Designing a nanobody against ribosome hibernation promoting factor

A helical surface that mixes tyrosine rings with charged and polar side chains poses a chemical problem: a binder has to cover the greasy parts without stranding polar groups that were content in water. Here that surface belongs to ribosome hibernation promoting factor from Gammaproteobacteria. Every structure and outcome below is a computed prediction, and none comes from an assay.

The target sequence: MQLALSGHHVDITDSLREYTTTKFNKIKRHFDKVIDVHVILSVEKLEQKAEATIQLNGTRIFAEDTQENMYAAIDTLVDKLDRQVVKHKEKTSSHR

The starting nanobody: QVQLVESGGGLVQAGGSLRLSCAASGLTVSKYINGWFRQAPGKEREFVAAIIYSDFTSYADSVKGRFTISRDNSKNTQYLQMNSLKPEDTAVYYCAANRNPYGSFRTDYDYWGQGTQVTVSS

Here is the predicted structure of the unmutated complex.
Amino acid sequence: MQLALSGHHVDITDSLREYTTTKFNKIKRHFDKVIDVHVILSVEKLEQKAEATIQLNGTRIFAEDTQENMYAAIDTLVDKLDRQVVKHKEKTSSHR
Amino acid sequence: QVQLVESGGGLVQAGGSLRLSCAASGLTVSKYINGWFRQAPGKEREFVAAIIYSDFTSYADSVKGRFTISRDNSKNTQYLQMNSLKPEDTAVYYCAANRNPYGSFRTDYDYWGQGTQVTVSS
């Protein structure tokens, strides 16, 4: 899994990178066919937004989440994406 | 008014264990980034461990596998369990809290305790 992480109006600290990378590895453990992940962290006023696109073989999954805390936004984003990845895995397995 | 109060420090033999506590008032530990730092005589203060709202933890390489950070939200308290202690762990230990919603959990702490001395004898 290749993960690209960028910030919009927020510096990507080693802490944010460590947290994001660690949380997205959860998805890799559930589905190792993940090709690319692009994560964008954004801060505007009091809103902390995390959004990501995951490229799977033959499809692309997107989610976003906004919280008062960036670490919370990342956590919820990962949960949303993980649920979508699991659904994709179940659909591809059922066609066999 | 925010207050962080450390306790549980003391003198212990190498190889021993101690559990530090950090009781908080004026903030809710589950909503903050919580951390432990230490400062040995003549050295700069260094990061030891952090825990955030989701129970995600991070450790300095020098303590990884020996120290465990945790919290008890019902007591508004965080803990640092220190096992396999070495003389190099001798320092004043500080708990800290970070309000910044995108802040580093290794730096940028806003609130600090007064510190508790830990001395590890050989």

Numbering runs sequentially along each chain, without an antibody scheme. Mutations are always in the nanobody, and each design is compared with the baseline, the best one so far.

What does F56M/G103F do? In CDR2, Phe56 lies against the target's Glu18, Tyr19 and Thr22, while the backbone of Gly103 in CDR3 hydrogen-bonds to its Tyr71. Predicted affinity falls, and no reliable pose emerges. Losing a flat ring or crowding the glycine's spot could be responsible.

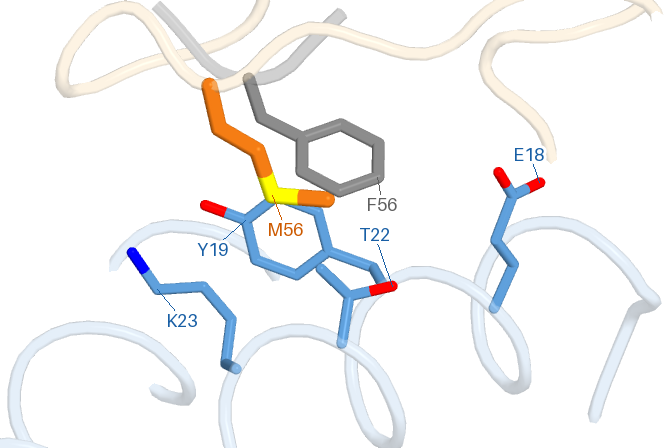
F56M beside target Glu18, Tyr19, Thr22 and Lys23, with the old side chain gray, the new one orange and target residues blue. Dashes in these pictures mark polar contacts in a single prediction; some don't hold up in repeat predictions, and the text doesn't count them.

How about Y102V/S104L in CDR3? Tyr102 rests on the target's Val10 and Val43, and Ser104 hydrogen-bonds to its Ser15. The design ranks lower, with its placement uncertain. Leucine cannot make serine's side-chain hydrogen bond, which may contribute.

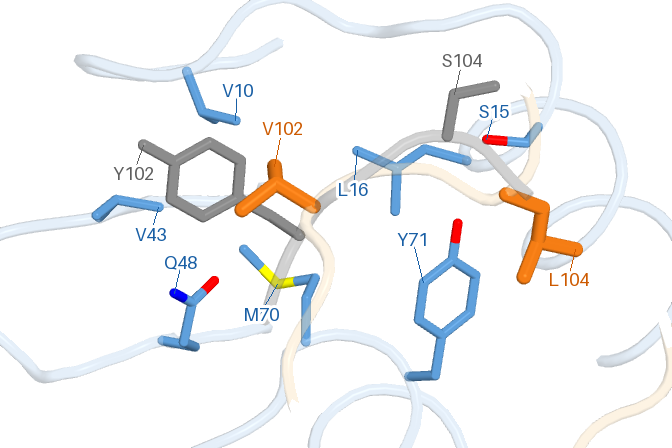
Y102V/S104L among target Val10, Ser15, Val43 and Tyr71.

Where does I52G/S54G/S58F take CDR2? Ile52 touches the target's Tyr19 and Tyr71, while Ser54 and Ser58 hydrogen-bond to its Tyr19 and Glu18, respectively. The modelled interaction gets weaker, and the pose is unresolved. The paired glycines may strip away contacts and loosen the loop.

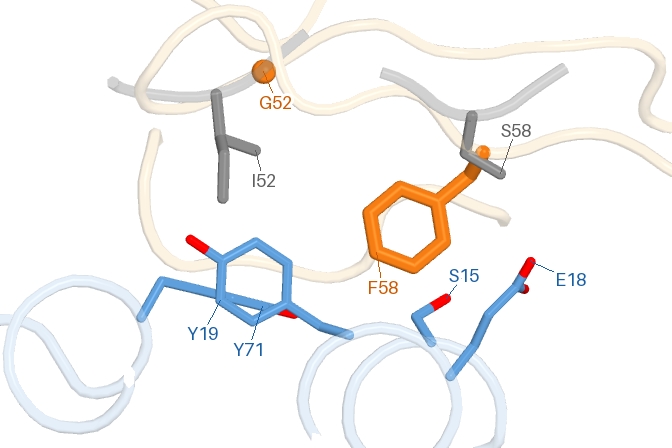
S58F and I52G with target Ser15, Glu18, Tyr19 and Tyr71.

What follows from I33R/P101Y? Ile33 in CDR1 leans on target Tyr71, and Pro101 in CDR3 meets target Gln48 and shares a backbone hydrogen bond with Met70. The pair is predicted to be damaging and yields no trustworthy complex. Both replacements are bulkier, and removing proline may also relax the loop.

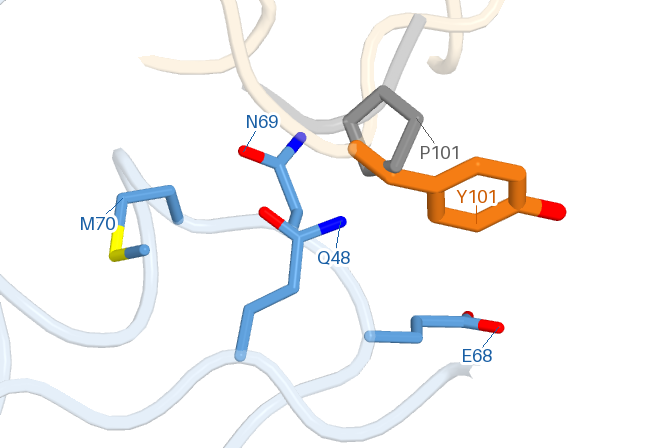
P101Y near target Gln48, Glu68, Asn69 and Met70.

How does S54R/F56W/F105E fare? Ser54 and Phe56 both contact target Tyr19. Phe105 in CDR3 covers the target's Ser15, Glu18 and Tyr71, and its backbone bonds to Ser15. This is expected to be a weaker binder, with no dependable pose. Placing a glutamate near the target's Glu18 could be one cost.

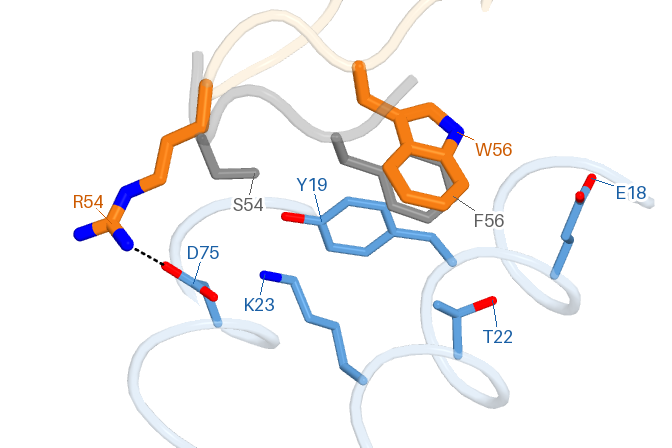
F56W and S54R alongside target Glu18, Tyr19, Thr22 and Lys23.

What happens with Y102S/R106N? It replaces the ring on the target's Val10 and Val43, along with the CDR3 arginine that forms a salt bridge to its Glu18. The mutations are predicted to be tolerated, ranking about level, and the baseline stays. Ser102 touches target Met70, and Asn106 just grazes Ser15. The binder's Tyr53 gains a hydrogen bond to the Tyr71 backbone and its Phe105 reaches Tyr19, perhaps offsetting the losses.

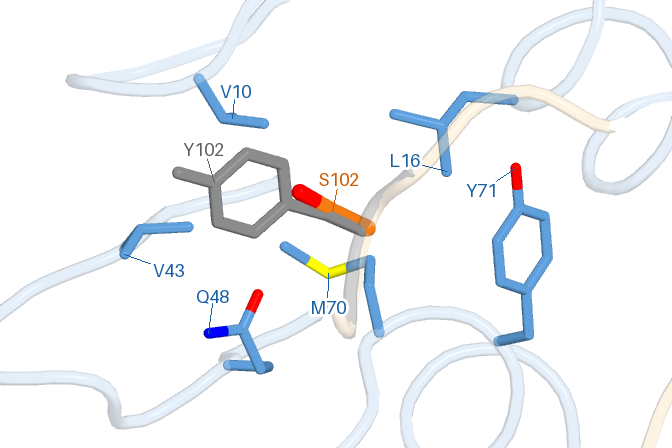
Y102S amid target Val10, Val43, Met70 and Tyr71.

And I33V/S58Q/R106M? Ile33 contacts target Tyr71, while Ser58 and Arg106 are both polar partners of target Glu18. Predicted affinity drops, and the model cannot place the nanobody with confidence. Since losing Arg106 was tolerated before, the salt bridge alone seems an unlikely explanation.

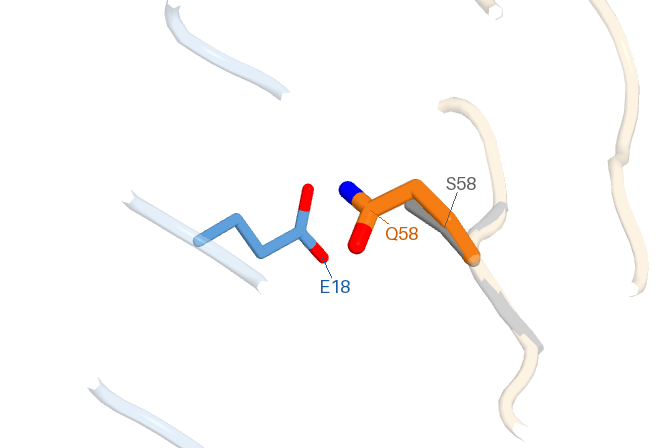
S58Q beside target Glu18, with the variant overlaid on the baseline's pose.

What comes of F56V/G103Y/S104M? These positions touch the target's Tyr19 helix, Tyr71 and Ser15, respectively. The variant ranks lower and lacks a credible pose. Valine may cover too little of the helix, or the larger CDR3 residues may not fit.

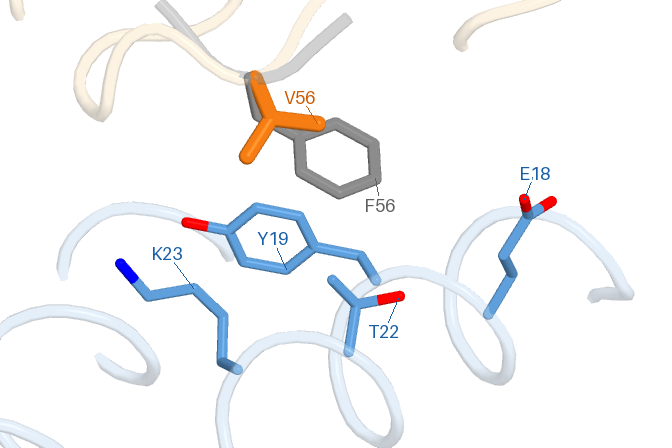
F56V facing target Glu18, Tyr19, Thr22 and Lys23.

What about R99K/Y102R in CDR3? Arg99 has no consistent target contact, and Tyr102 sits on the target's Val10 and Val43. Predicted affinity rises sharply, making this the new baseline. Lys99 forms a backbone hydrogen bond with target Asn69, while Arg102 only brushes Val10, Leu46 and Gln48. Elsewhere, the binder's Asp55 makes a salt bridge with target Lys23, Pro101 settles on Tyr71, and the Gly103 backbone bonds to Thr13. The gain may come from better seating overall, though neither mutation can be credited alone.

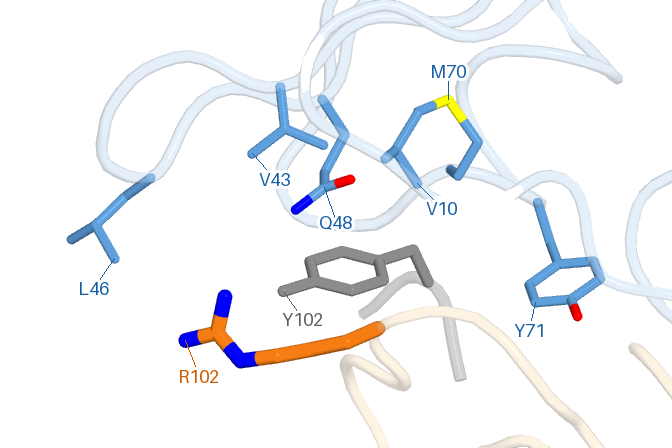
Y102R with target Val10, Val43, Leu46 and Gln48.

How does this baseline respond to Y53E/G103P? Tyr53 in CDR2 hydrogen-bonds to target Asn69 and lies against Tyr71, and the Gly103 backbone bonds to the target's Thr13 and Tyr71. The modelled interaction gets much weaker, with no clear pose. Proline lacks a backbone NH and glutamate is a poor substitute for a ring, so either may hurt.

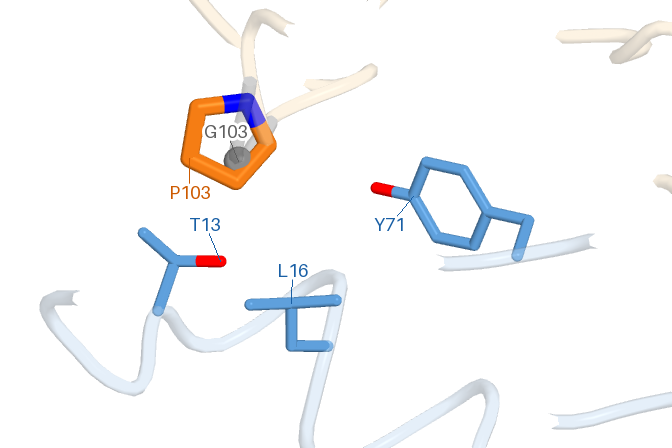
G103P next to target Thr13, Leu16 and Tyr71.

What is the effect of I52Y/S104H? Ile52 touches the target's Tyr19 and Tyr71, and Ser104 bonds to its Ser15. The design ranks far lower, and its docking is uncertain. Rings may be too large for these spots.

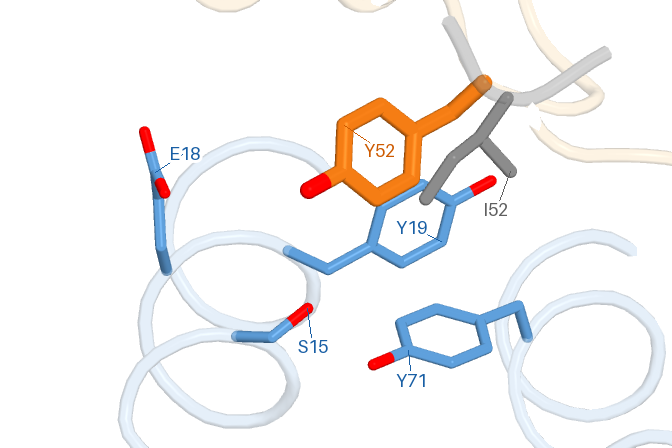
I52Y by target Ser15, Glu18, Tyr19 and Tyr71.

Where does S58F/K99R lead? Ser58 hydrogen-bonds to target Glu18, and Lys99 makes the backbone bond to target Asn69. This is expected to be a much weaker binder, and no pose is convincing. Restoring Arg99 may undo the earlier gain, but its effect cannot be separated from that of Phe58.

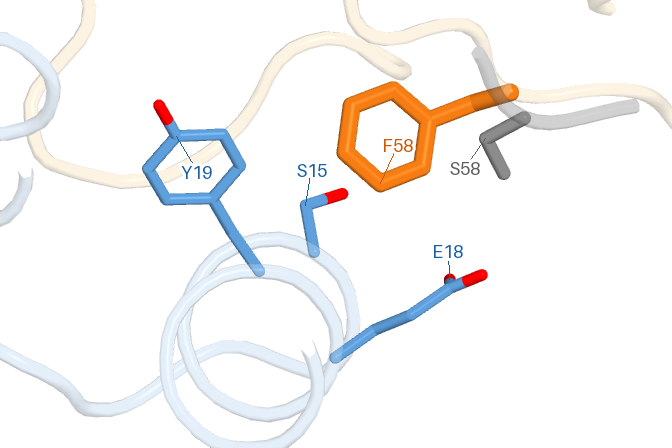
S58F near target Ser15, Glu18 and Tyr19.

How does Y53F/F56I play out? Tyr53 engages the target's Asn69 and Tyr71, and Phe56 lies along its Tyr19 helix. Predicted affinity falls steeply, leaving no reliable complex. The chemistry changes only modestly, which suggests that the lost hydroxyl, the lost ring or both matter here.

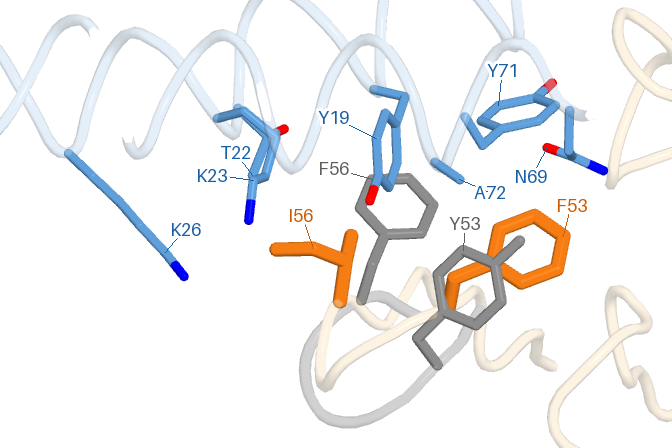
Y53F/F56I with target Tyr19, Thr22, Asn69 and Tyr71.

What does Y53T/N100Y bring? Tyr53 again gives up its place by the target's Asn69 and Tyr71, and Asn100 in CDR3 only skims its Glu68 and Asn69. The combination is predicted to be highly damaging, with the pose undetermined. Threonine probably lacks tyrosine's reach, and the new ring may add crowding.

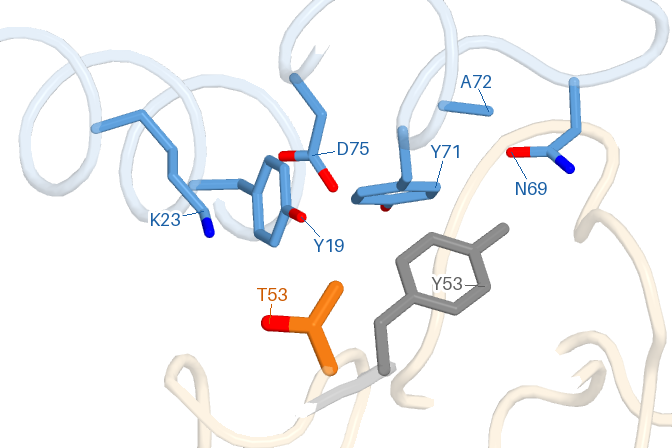
Y53T near target Tyr19, Asn69 and Tyr71, with the variant overlaid on the baseline's pose.

What happens with Y32S/S58F/R102Y? Tyr32 in CDR1 has no lasting target contact, Ser58 bonds to target Glu18, and Arg102 lightly touches its Val10, Leu46 and Gln48. The modelled interaction gets much stronger, and this design becomes the baseline.

The pose shifts. Tyr102 now nestles against the target's Leu16, Met70 and Tyr71, bonding to Thr13 through its own backbone and also to the backbone of Met70. Phe58 rests on Glu18, while Ser32 makes no steady contact. The binder's Ile52 moves to Ser15, Tyr53 trades its Asn69 bond for contact with Tyr19, Pro101 gains a backbone bond to Tyr71, and Ile33 leaves Tyr71. Tyrosine plausibly suits this greasy patch with its exposed backbone. Yet Tyr102 was in the starting design and Phe58 appeared in lower-ranking ones, so the benefit seems to depend on the combination.

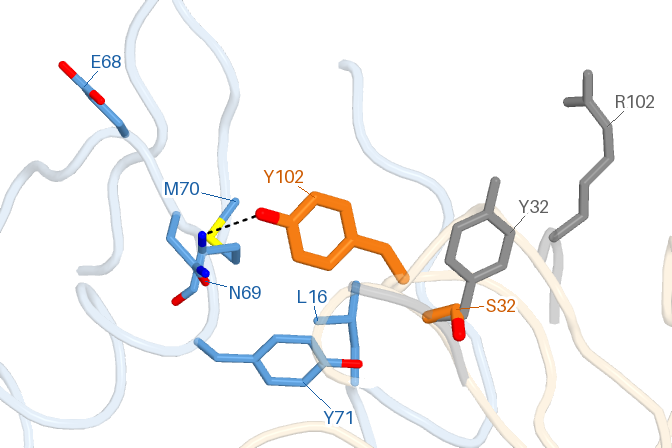
R102Y and Y32S with target Leu16, Asn69, Met70 and Tyr71, the previous binder overlaid on this design's pose.

How does Y53M/F58K/F105R compare? Tyr53 touches the target's Tyr19 and Tyr71, Phe58 its Glu18, and Phe105 its Asp14, Ser15 and Glu18, with a backbone bond to Asp14. It ranks far lower and has no believable pose. Positive charges near these acids apparently do not make up for the lost rings.

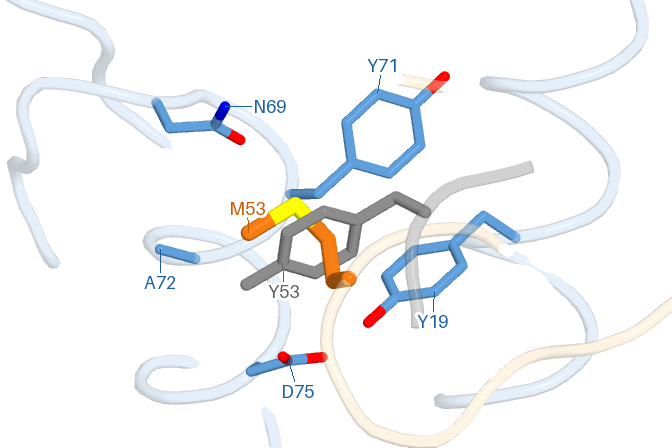
Y53M beside target Tyr19, Asn69, Tyr71 and Ala72.

The best design overall carries Y32S/S58F/R99K, with position 102 back at tyrosine. It ranks far above the start, although its predicted interface is only moderately confident.

Its sequence: QVQLVESGGGLVQAGGSLRLSCAASGLTVSKSINGWFRQAPGKEREFVAAIIYSDFTFYADSVKGRFTISRDNSKNTQYLQMNSLKPEDTAVYYCAANKNPYGSFRTDYDYWGQGTQVTVSS

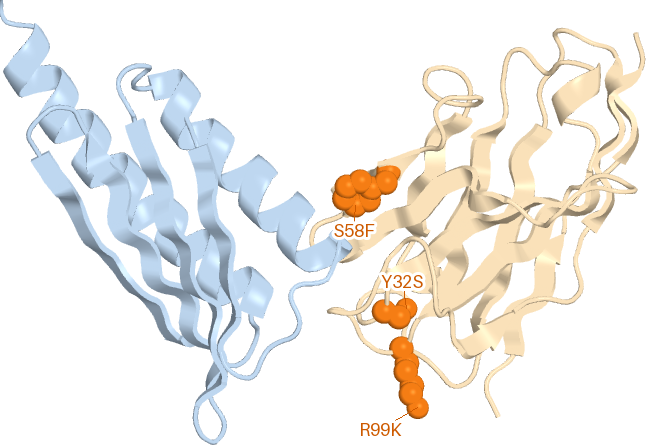
The whole final complex, with the target pale blue, the binder pale orange and side chains that differ from the start as orange spheres.

For this target, the predictions favor aromatic cover from CDR2: Tyr53 on the target's Tyr19 and Tyr71, Phe56 on its Tyr19, Thr22 and Lys23, and, in this pose, Phe58 on its Glu18. A medium-sized aliphatic Ile52 sits against target Ser15.

In CDR3, they favor rigid Pro101 with its backbone bond to target Tyr71, and Tyr102 against the target's Leu16, Met70 and Tyr71. Small Gly103 and Ser104, followed by aromatic Phe105, supply hydrogen bonds to the target's Thr13, Asp14 and Ser15, largely through backbone. Lys99 is present in both improved designs, although it is not among the final contacts.

The predictions disfavor enlarging binder positions 103 and 104, replacing Tyr53 or Phe56, and swapping interface rings for charges. Because every design changed several residues at once, these preferences describe combinations more securely than single mutations.